Designing a minibinder against a MarR family regulator

The surface this binder covers belongs to a DNA-binding MarR family transcriptional regulator from Actinomycetes. It is mostly helical, with one stretch that mixes hydrophobic and charged side chains and another where a short loop leads into a polar, arginine-bearing helix.

Target sequence: MTAINTRKRRDSEAMDVECGQGFEMLEPDEQDTWDALAYLLIRLPAVLDARMQRDAGISHFEFMVLATLIRSPERTRRMSEVADLIASSLTRLSNAAGRLEGKGWITRRPDPADGRYTLAELTSEGAGKVIEAAPAYTDEVRRSVFSPLTKGQQKQAGEISRRILSVIDPDGACAQGRLPSLPAHTAE

Starting binder, 67 residues: SPEIIRLIKVLQALDQQINFLERRRERNRRRGGGDDDETDEISRILQRLASAYDRAESELSRAVAQA

The first stretch runs from about Tyr39 to Gln53 of the target and the second from Ala87 to Arg99, and the binder meets them with two helices. All structures and binding outcomes here are computed estimates, untested by experiment. Each variant is made from, and compared with, the best design so far, called the parent.

What does Q47P, in the binder's second helix, do to predicted binding? It improves it, and this variant becomes the parent. Binder Gln47 only grazes target Asn95, and Pro47 lightly brushes both Thr91 and Asn95. Proline restricts the backbone and often disturbs a helix, and these faint contacts do not explain the gain.

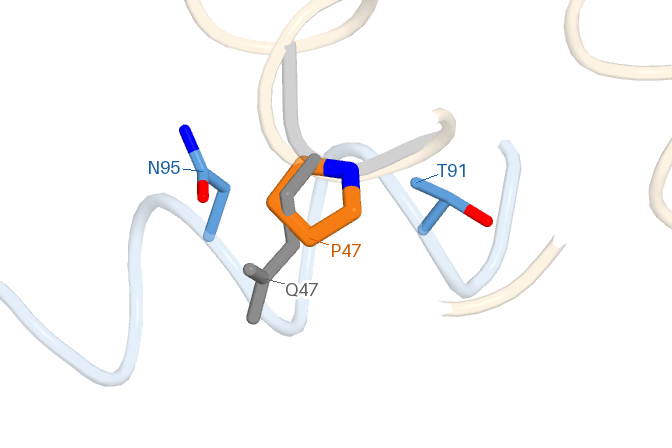
Q47P beside target Thr91 and Asn95, with the old side chain in gray, the new one in orange and target residues in blue. Throughout, dashed lines are the polar contacts of just the one model drawn; a bond that most other predictions lack is treated as absent in the text.

How does I18E, in the first helix, fare? It is strongly disfavored by the calculation. Binder Ile18 rests against target Thr91, whereas the glutamate variant cannot be placed reliably on the target. A likely reason is the cost of pressing a charge against threonine's methyl group, where a hydrocarbon side chain sits comfortably.

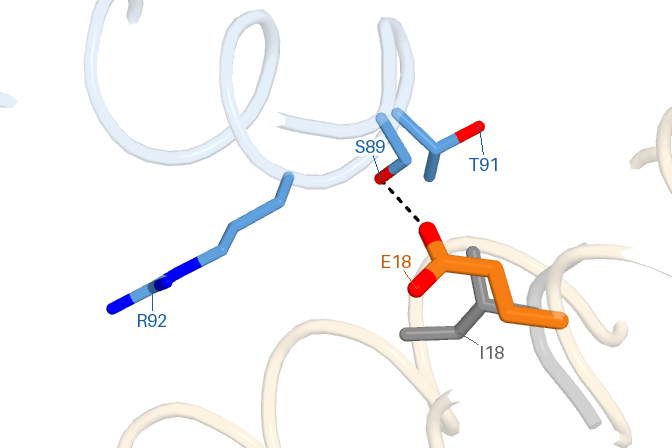
I18E with target Ser89, Thr91 and Arg92.

What follows when R48Q removes a positive charge from the second helix? Predicted binding is essentially unchanged, and the parent stays. Neither arginine nor glutamine at this position keeps a lasting contact with the target. Binder Ala50 picks up packing against target Arg92, without evident benefit.

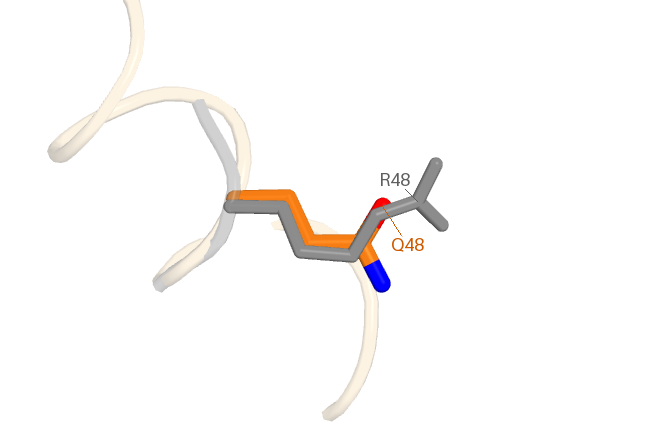
R48Q, with no target residue near enough to be drawn.

What is the combined effect of I8P and E22G in the first helix and S61V in the second? They are expected to reduce affinity greatly. In the parent, binder Ile8 lies against target Ile42, binder Glu22 hydrogen-bonds to the backbone and side chain of target Thr91, and binder Ser61 hydrogen-bonds to target Asp49. The variant has no dependable binding arrangement. Glycine and valine cannot supply those side-chain hydrogen bonds, and proline may distort the helix, but the blame cannot be divided among them.

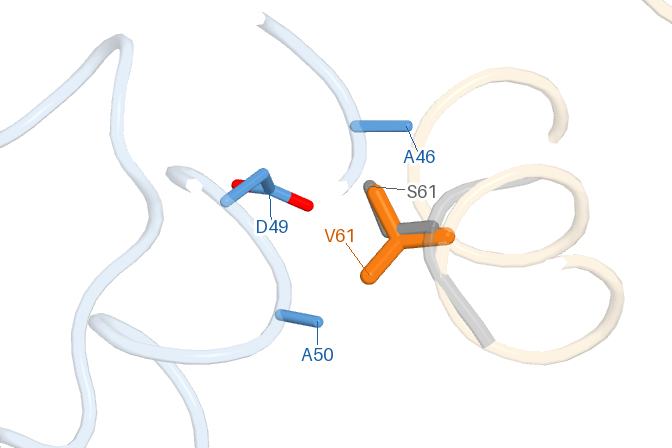
S61V laid onto the parent's pose, with target Ala46, Asp49 and Ala50.

How does the calculation treat I18L and E22S together with L60F in the second helix? It disfavors them heavily and finds no convincing placement. In the parent, Ile18 and Glu22 both engage target Thr91, while binder Leu60 just reaches target Ala46. Serine is probably too short to reproduce glutamate's hydrogen bonds, although the altered shapes at the other two positions may also matter.

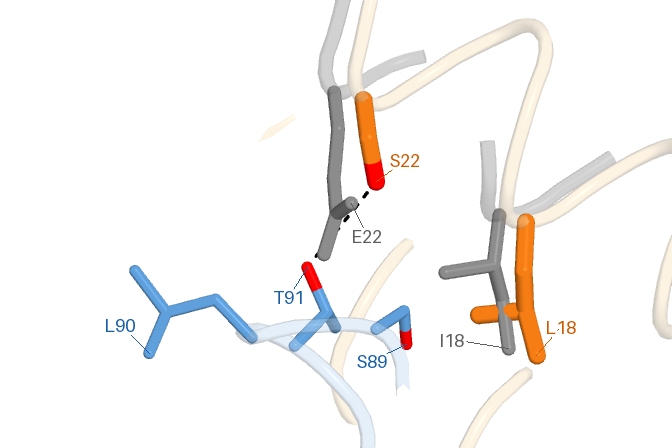
E22S and I18L with target Ser89, Leu90 and Thr91.

What comes of A65M, near the end of the second helix? Expected affinity stays about level, so the mutation is not kept. Binder Ala65 skims target Ala50, and the longer methionine settles against both target Val47 and Ala50. The hydrophobic match is reasonable, yet added contact does not always make a better design.

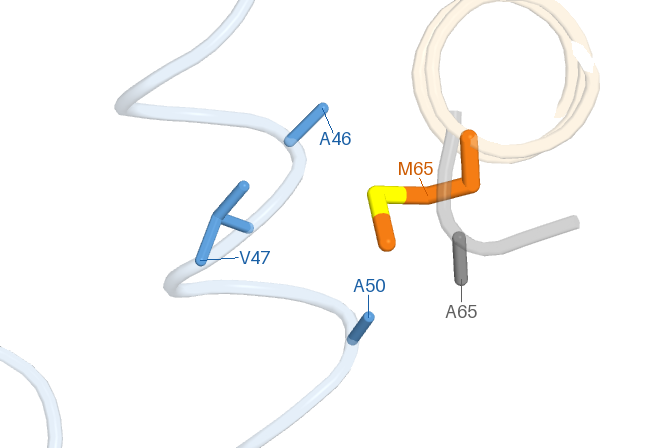
A65M with target Ala46, Val47 and Ala50.

How does L46I, an exchange of isomers in the second helix, turn out? Predicted binding is sharply reduced. Binder Leu46 sits against target Thr91, and with isoleucine the binder's position becomes uncertain. Since both side chains are hydrophobic, shape is the likely issue: isoleucine branches closer to the backbone, which may suit both this contact and the helix less well.

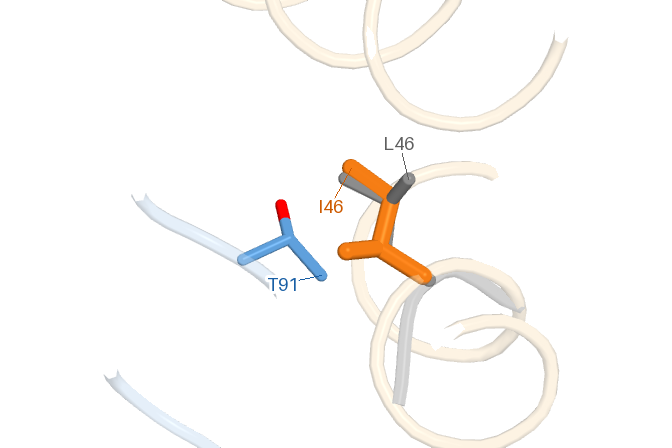
L46I laid onto the parent's pose, with target Thr91.

What happens with E22T alone? A large loss of affinity is expected. Binder Glu22 packs against target Thr91 and hydrogen-bonds to its backbone and hydroxyl, while the threonine variant finds no well-defined place on the target. Threonine can form hydrogen bonds too, so polarity alone seems insufficient without glutamate's reach or charge.

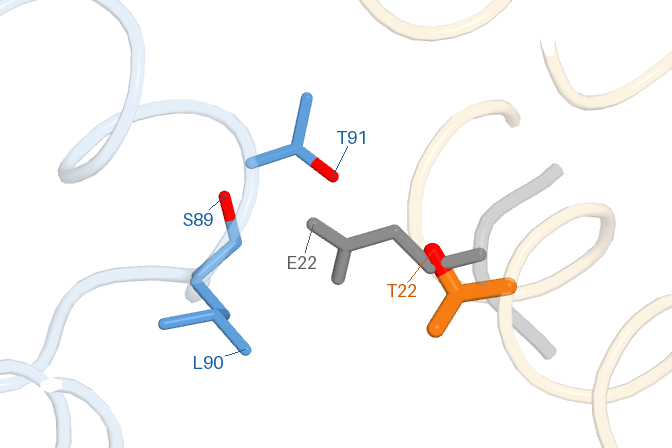
E22T with target Ser89, Leu90 and Thr91.

What results when E57Q swaps an acid for an amide in the second helix? Predicted binding is about the same, and the parent is retained. Binder Glu57 forms a salt bridge with target Arg92, whereas Gln57 makes only glancing contact with target Ala46, Asp49 and Arg92. This bridge appears dispensable, perhaps because binder Asp54 also pairs with the same arginine.

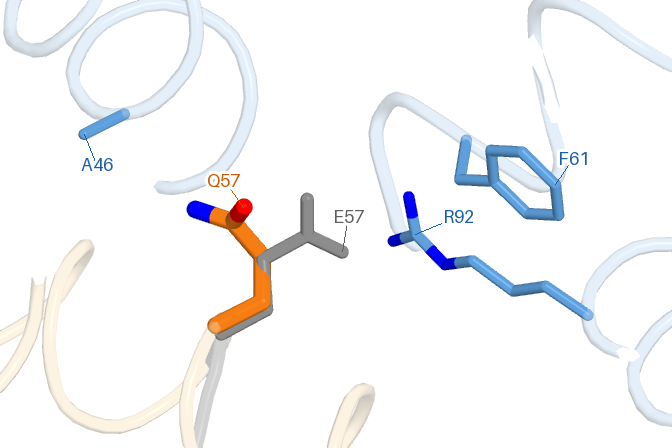
E57Q with target Ala46, Phe61 and Arg92.

Where does L46K stand against the parent? It is disfavored by the calculation, though less severely than L46I. Binder Lys46 still lies against target Thr91, as leucine does. Its unbranched hydrocarbon stem may partly stand in for leucine, with the charged tip and greater flexibility making it a poorer substitute.

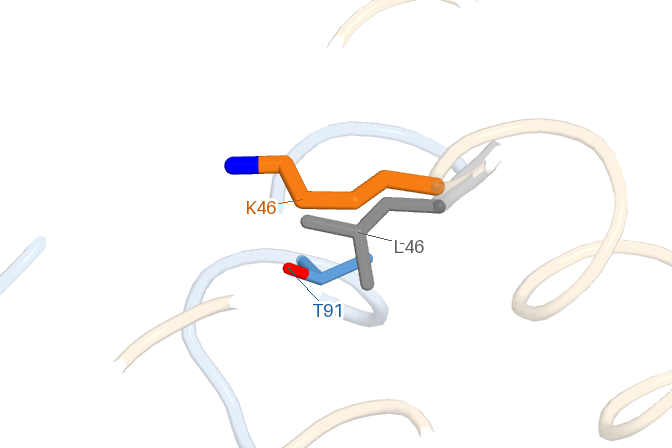
L46K with target Thr91.

What does an aromatic ring, introduced by E22F, do? It greatly reduces predicted binding and leaves the complex without a trustworthy arrangement. Phenylalanine has ample size but cannot make the hydrogen bonds that link binder Glu22 to target Thr91. Together with E22T, this suggests that the position needs both length and a hydrogen-bond acceptor.

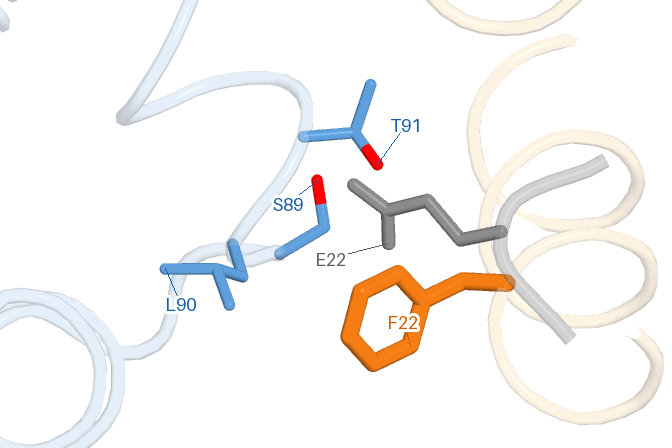
E22F with target Ser89, Leu90 and Thr91.

How do P47Q, D54E and S58H, all in the second helix, perform together? They are expected to reduce affinity, and the variant's placement is unclear. In the parent, Asp54 forms salt bridges with target Arg92 and Arg99, Pro47 brushes target Thr91 and Asn95, and Ser58 skims target Asp49 and Gln53. Undoing the earlier proline gain could account for the loss. Glutamate's extra length or histidine's bulk might contribute, but neither is tested alone.

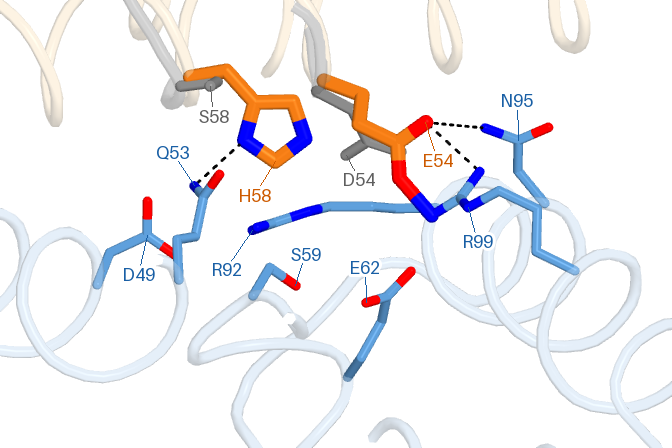
D54E and S58H with target Asp49, Gln53, Arg92, Asn95 and Arg99 among the residues drawn.

What is the effect of I5M, I8H and R30A in the first helix? The combination is strongly favored by the calculation and becomes the parent. Binder Ile5 has no lasting contact, but Met5 lies against target Tyr39 and Ile42. Binder His8 keeps the contact that Ile8 makes with target Ile42, and position 30 has no steady partner before or after. Elsewhere, binder Ile4 gains packing against target Arg43, and binder Ala50 against target Arg92. A flexible methionine suits a patch of aromatic and aliphatic side chains and is a plausible contributor, but the gain belongs to the three mutations together.

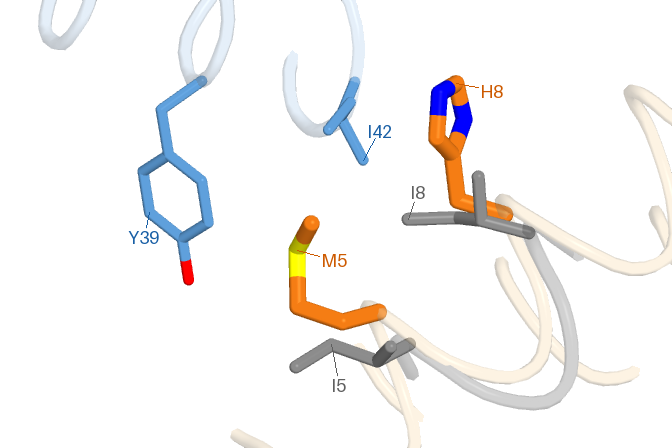
I8H and I5M with target Tyr39 and Ile42.

What difference does S58T make? Expected affinity hardly moves, and the mutation is not carried forward. Like binder Ser58, Thr58 only grazes target Asp49 and Gln53, so the added methyl group seems to find little to do. Binder Ala50 loses its packing against target Arg92 at no apparent cost.

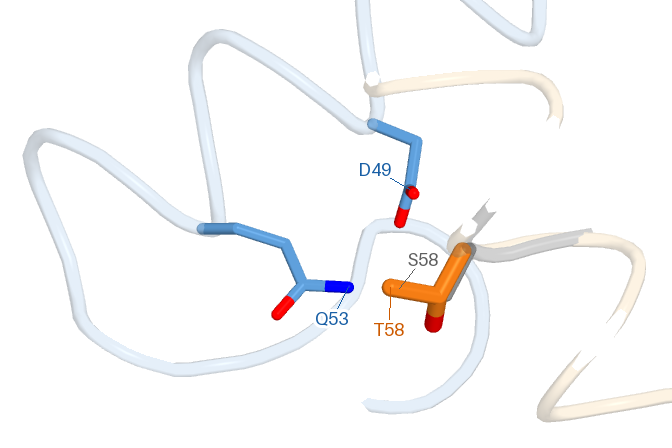
S58T with target Asp49 and Gln53.

How does a variant carrying E22D in the first helix, with Y53I and D54H in the second, compare? Its predicted binding is much reduced, and no reliable complex emerges. In the parent, Glu22 hydrogen-bonds to target Thr91, Tyr53 rests against target Arg92, and Asp54 pairs with target Arg92 and Arg99. Aspartate keeps glutamate's charge but shortens its reach, isoleucine lacks a flat ring to lay against arginine, and histidine gives up the negative charge. Any or all of these could be responsible.

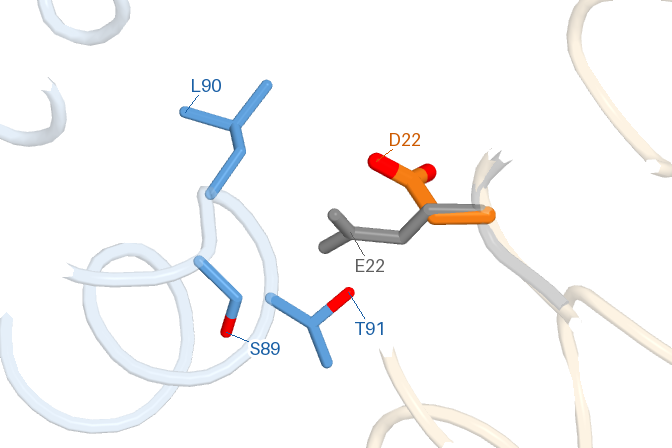
E22D laid onto the parent's pose, with target Ser89, Leu90 and Thr91.

What happens with N19R in the first helix? It is expected to enhance affinity, and the variant takes over as the parent. Binder Asn19 scarcely reaches target Ser89, whereas Arg19 packs against it and hydrogen-bonds to the backbone of target Ala87. Loops often leave backbone carbonyls exposed, and arginine's length probably lets it deliver a hydrogen-bond donor where asparagine falls short.

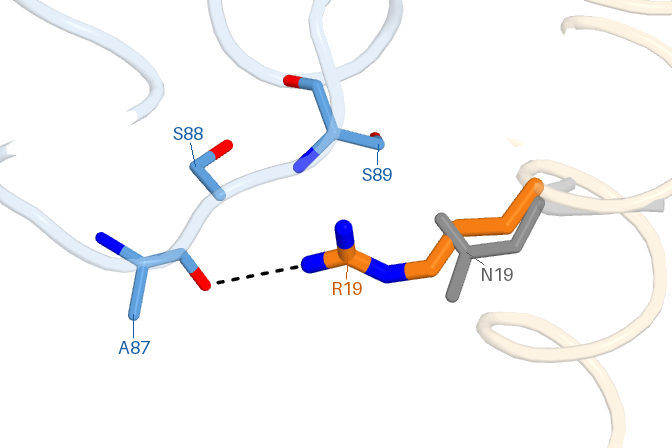
N19R with target Ala87, Ser88 and Ser89.

What do L46E, Y53F and D54F do in combination? The calculation disfavors them strongly and cannot settle on where the binder sits. In the parent, Leu46 meets target Thr91, Tyr53 meets target Arg92, and Asp54 bridges target Arg92 and Arg99. The mutations put a charge at a packing position, strip the tyrosine of its hydroxyl and replace an acid with a nonpolar ring. The first and last are the more drastic chemically, but their effects are not separated.

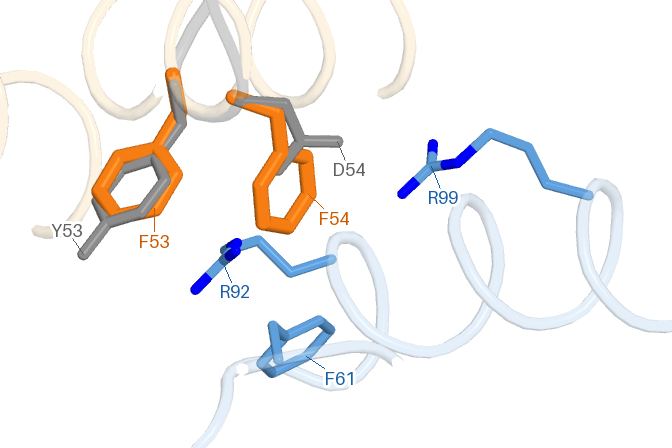
D54F and Y53F laid onto the parent's pose, with target Phe61, Arg92 and Arg99.

The best design overall carries I5M, I8H, N19R, R30A and Q47P. Its predicted binding is greatly improved over the starting binder's, and its interface is modelled with confidence. In this model, binder Glu22 also hydrogen-bonds to the backbone of target Leu90, and the backbone of binder Pro47 hydrogen-bonds to target Asn95.

Final binder: SPEIMRLHKVLQALDQQIRFLERRRERNRARGGGDDDETDEISRILPRLASAYDRAESELSRAVAQA

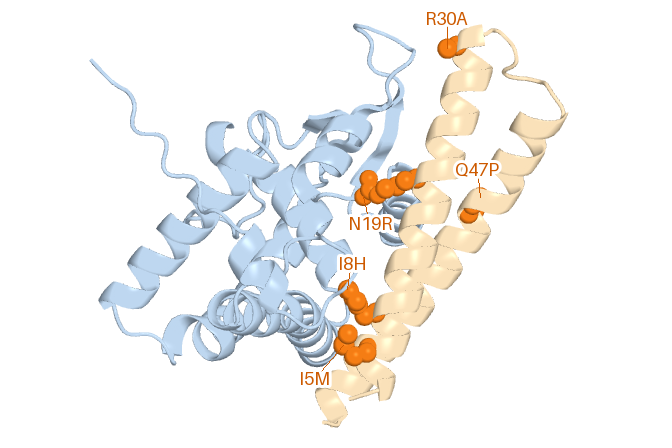
The whole final complex, with the target in pale blue, the binder in pale orange and the side chains that differ from the start as orange spheres.

The predictions favor a binder that fits closely around target Thr91. That means glutamate at binder position 22, for its hydrogen bonds, supported by hydrophobic Ile18 and Leu46. Every variant that replaces Glu22 is strongly disfavored. A negative charge at position 18 is also best avoided, as is a charged or beta-branched side chain at position 46.

Facing target Arg92 and Arg99, the favored designs keep an aromatic Tyr53 and an acidic Asp54, and facing target Asp49 they keep a small, hydrogen-bonding Ser61. The evidence for these three is less direct, since they change only alongside other mutations. The predictions also favor a long hydrogen-bond donor, Arg19, toward the target's loop, and the combination of Met5, His8 and Ala30, which extends packing over target Tyr39 and Ile42. The single mutations tried at binder positions 48, 57, 58 and 65 make little difference to predicted binding, even where they add packing or remove a salt bridge.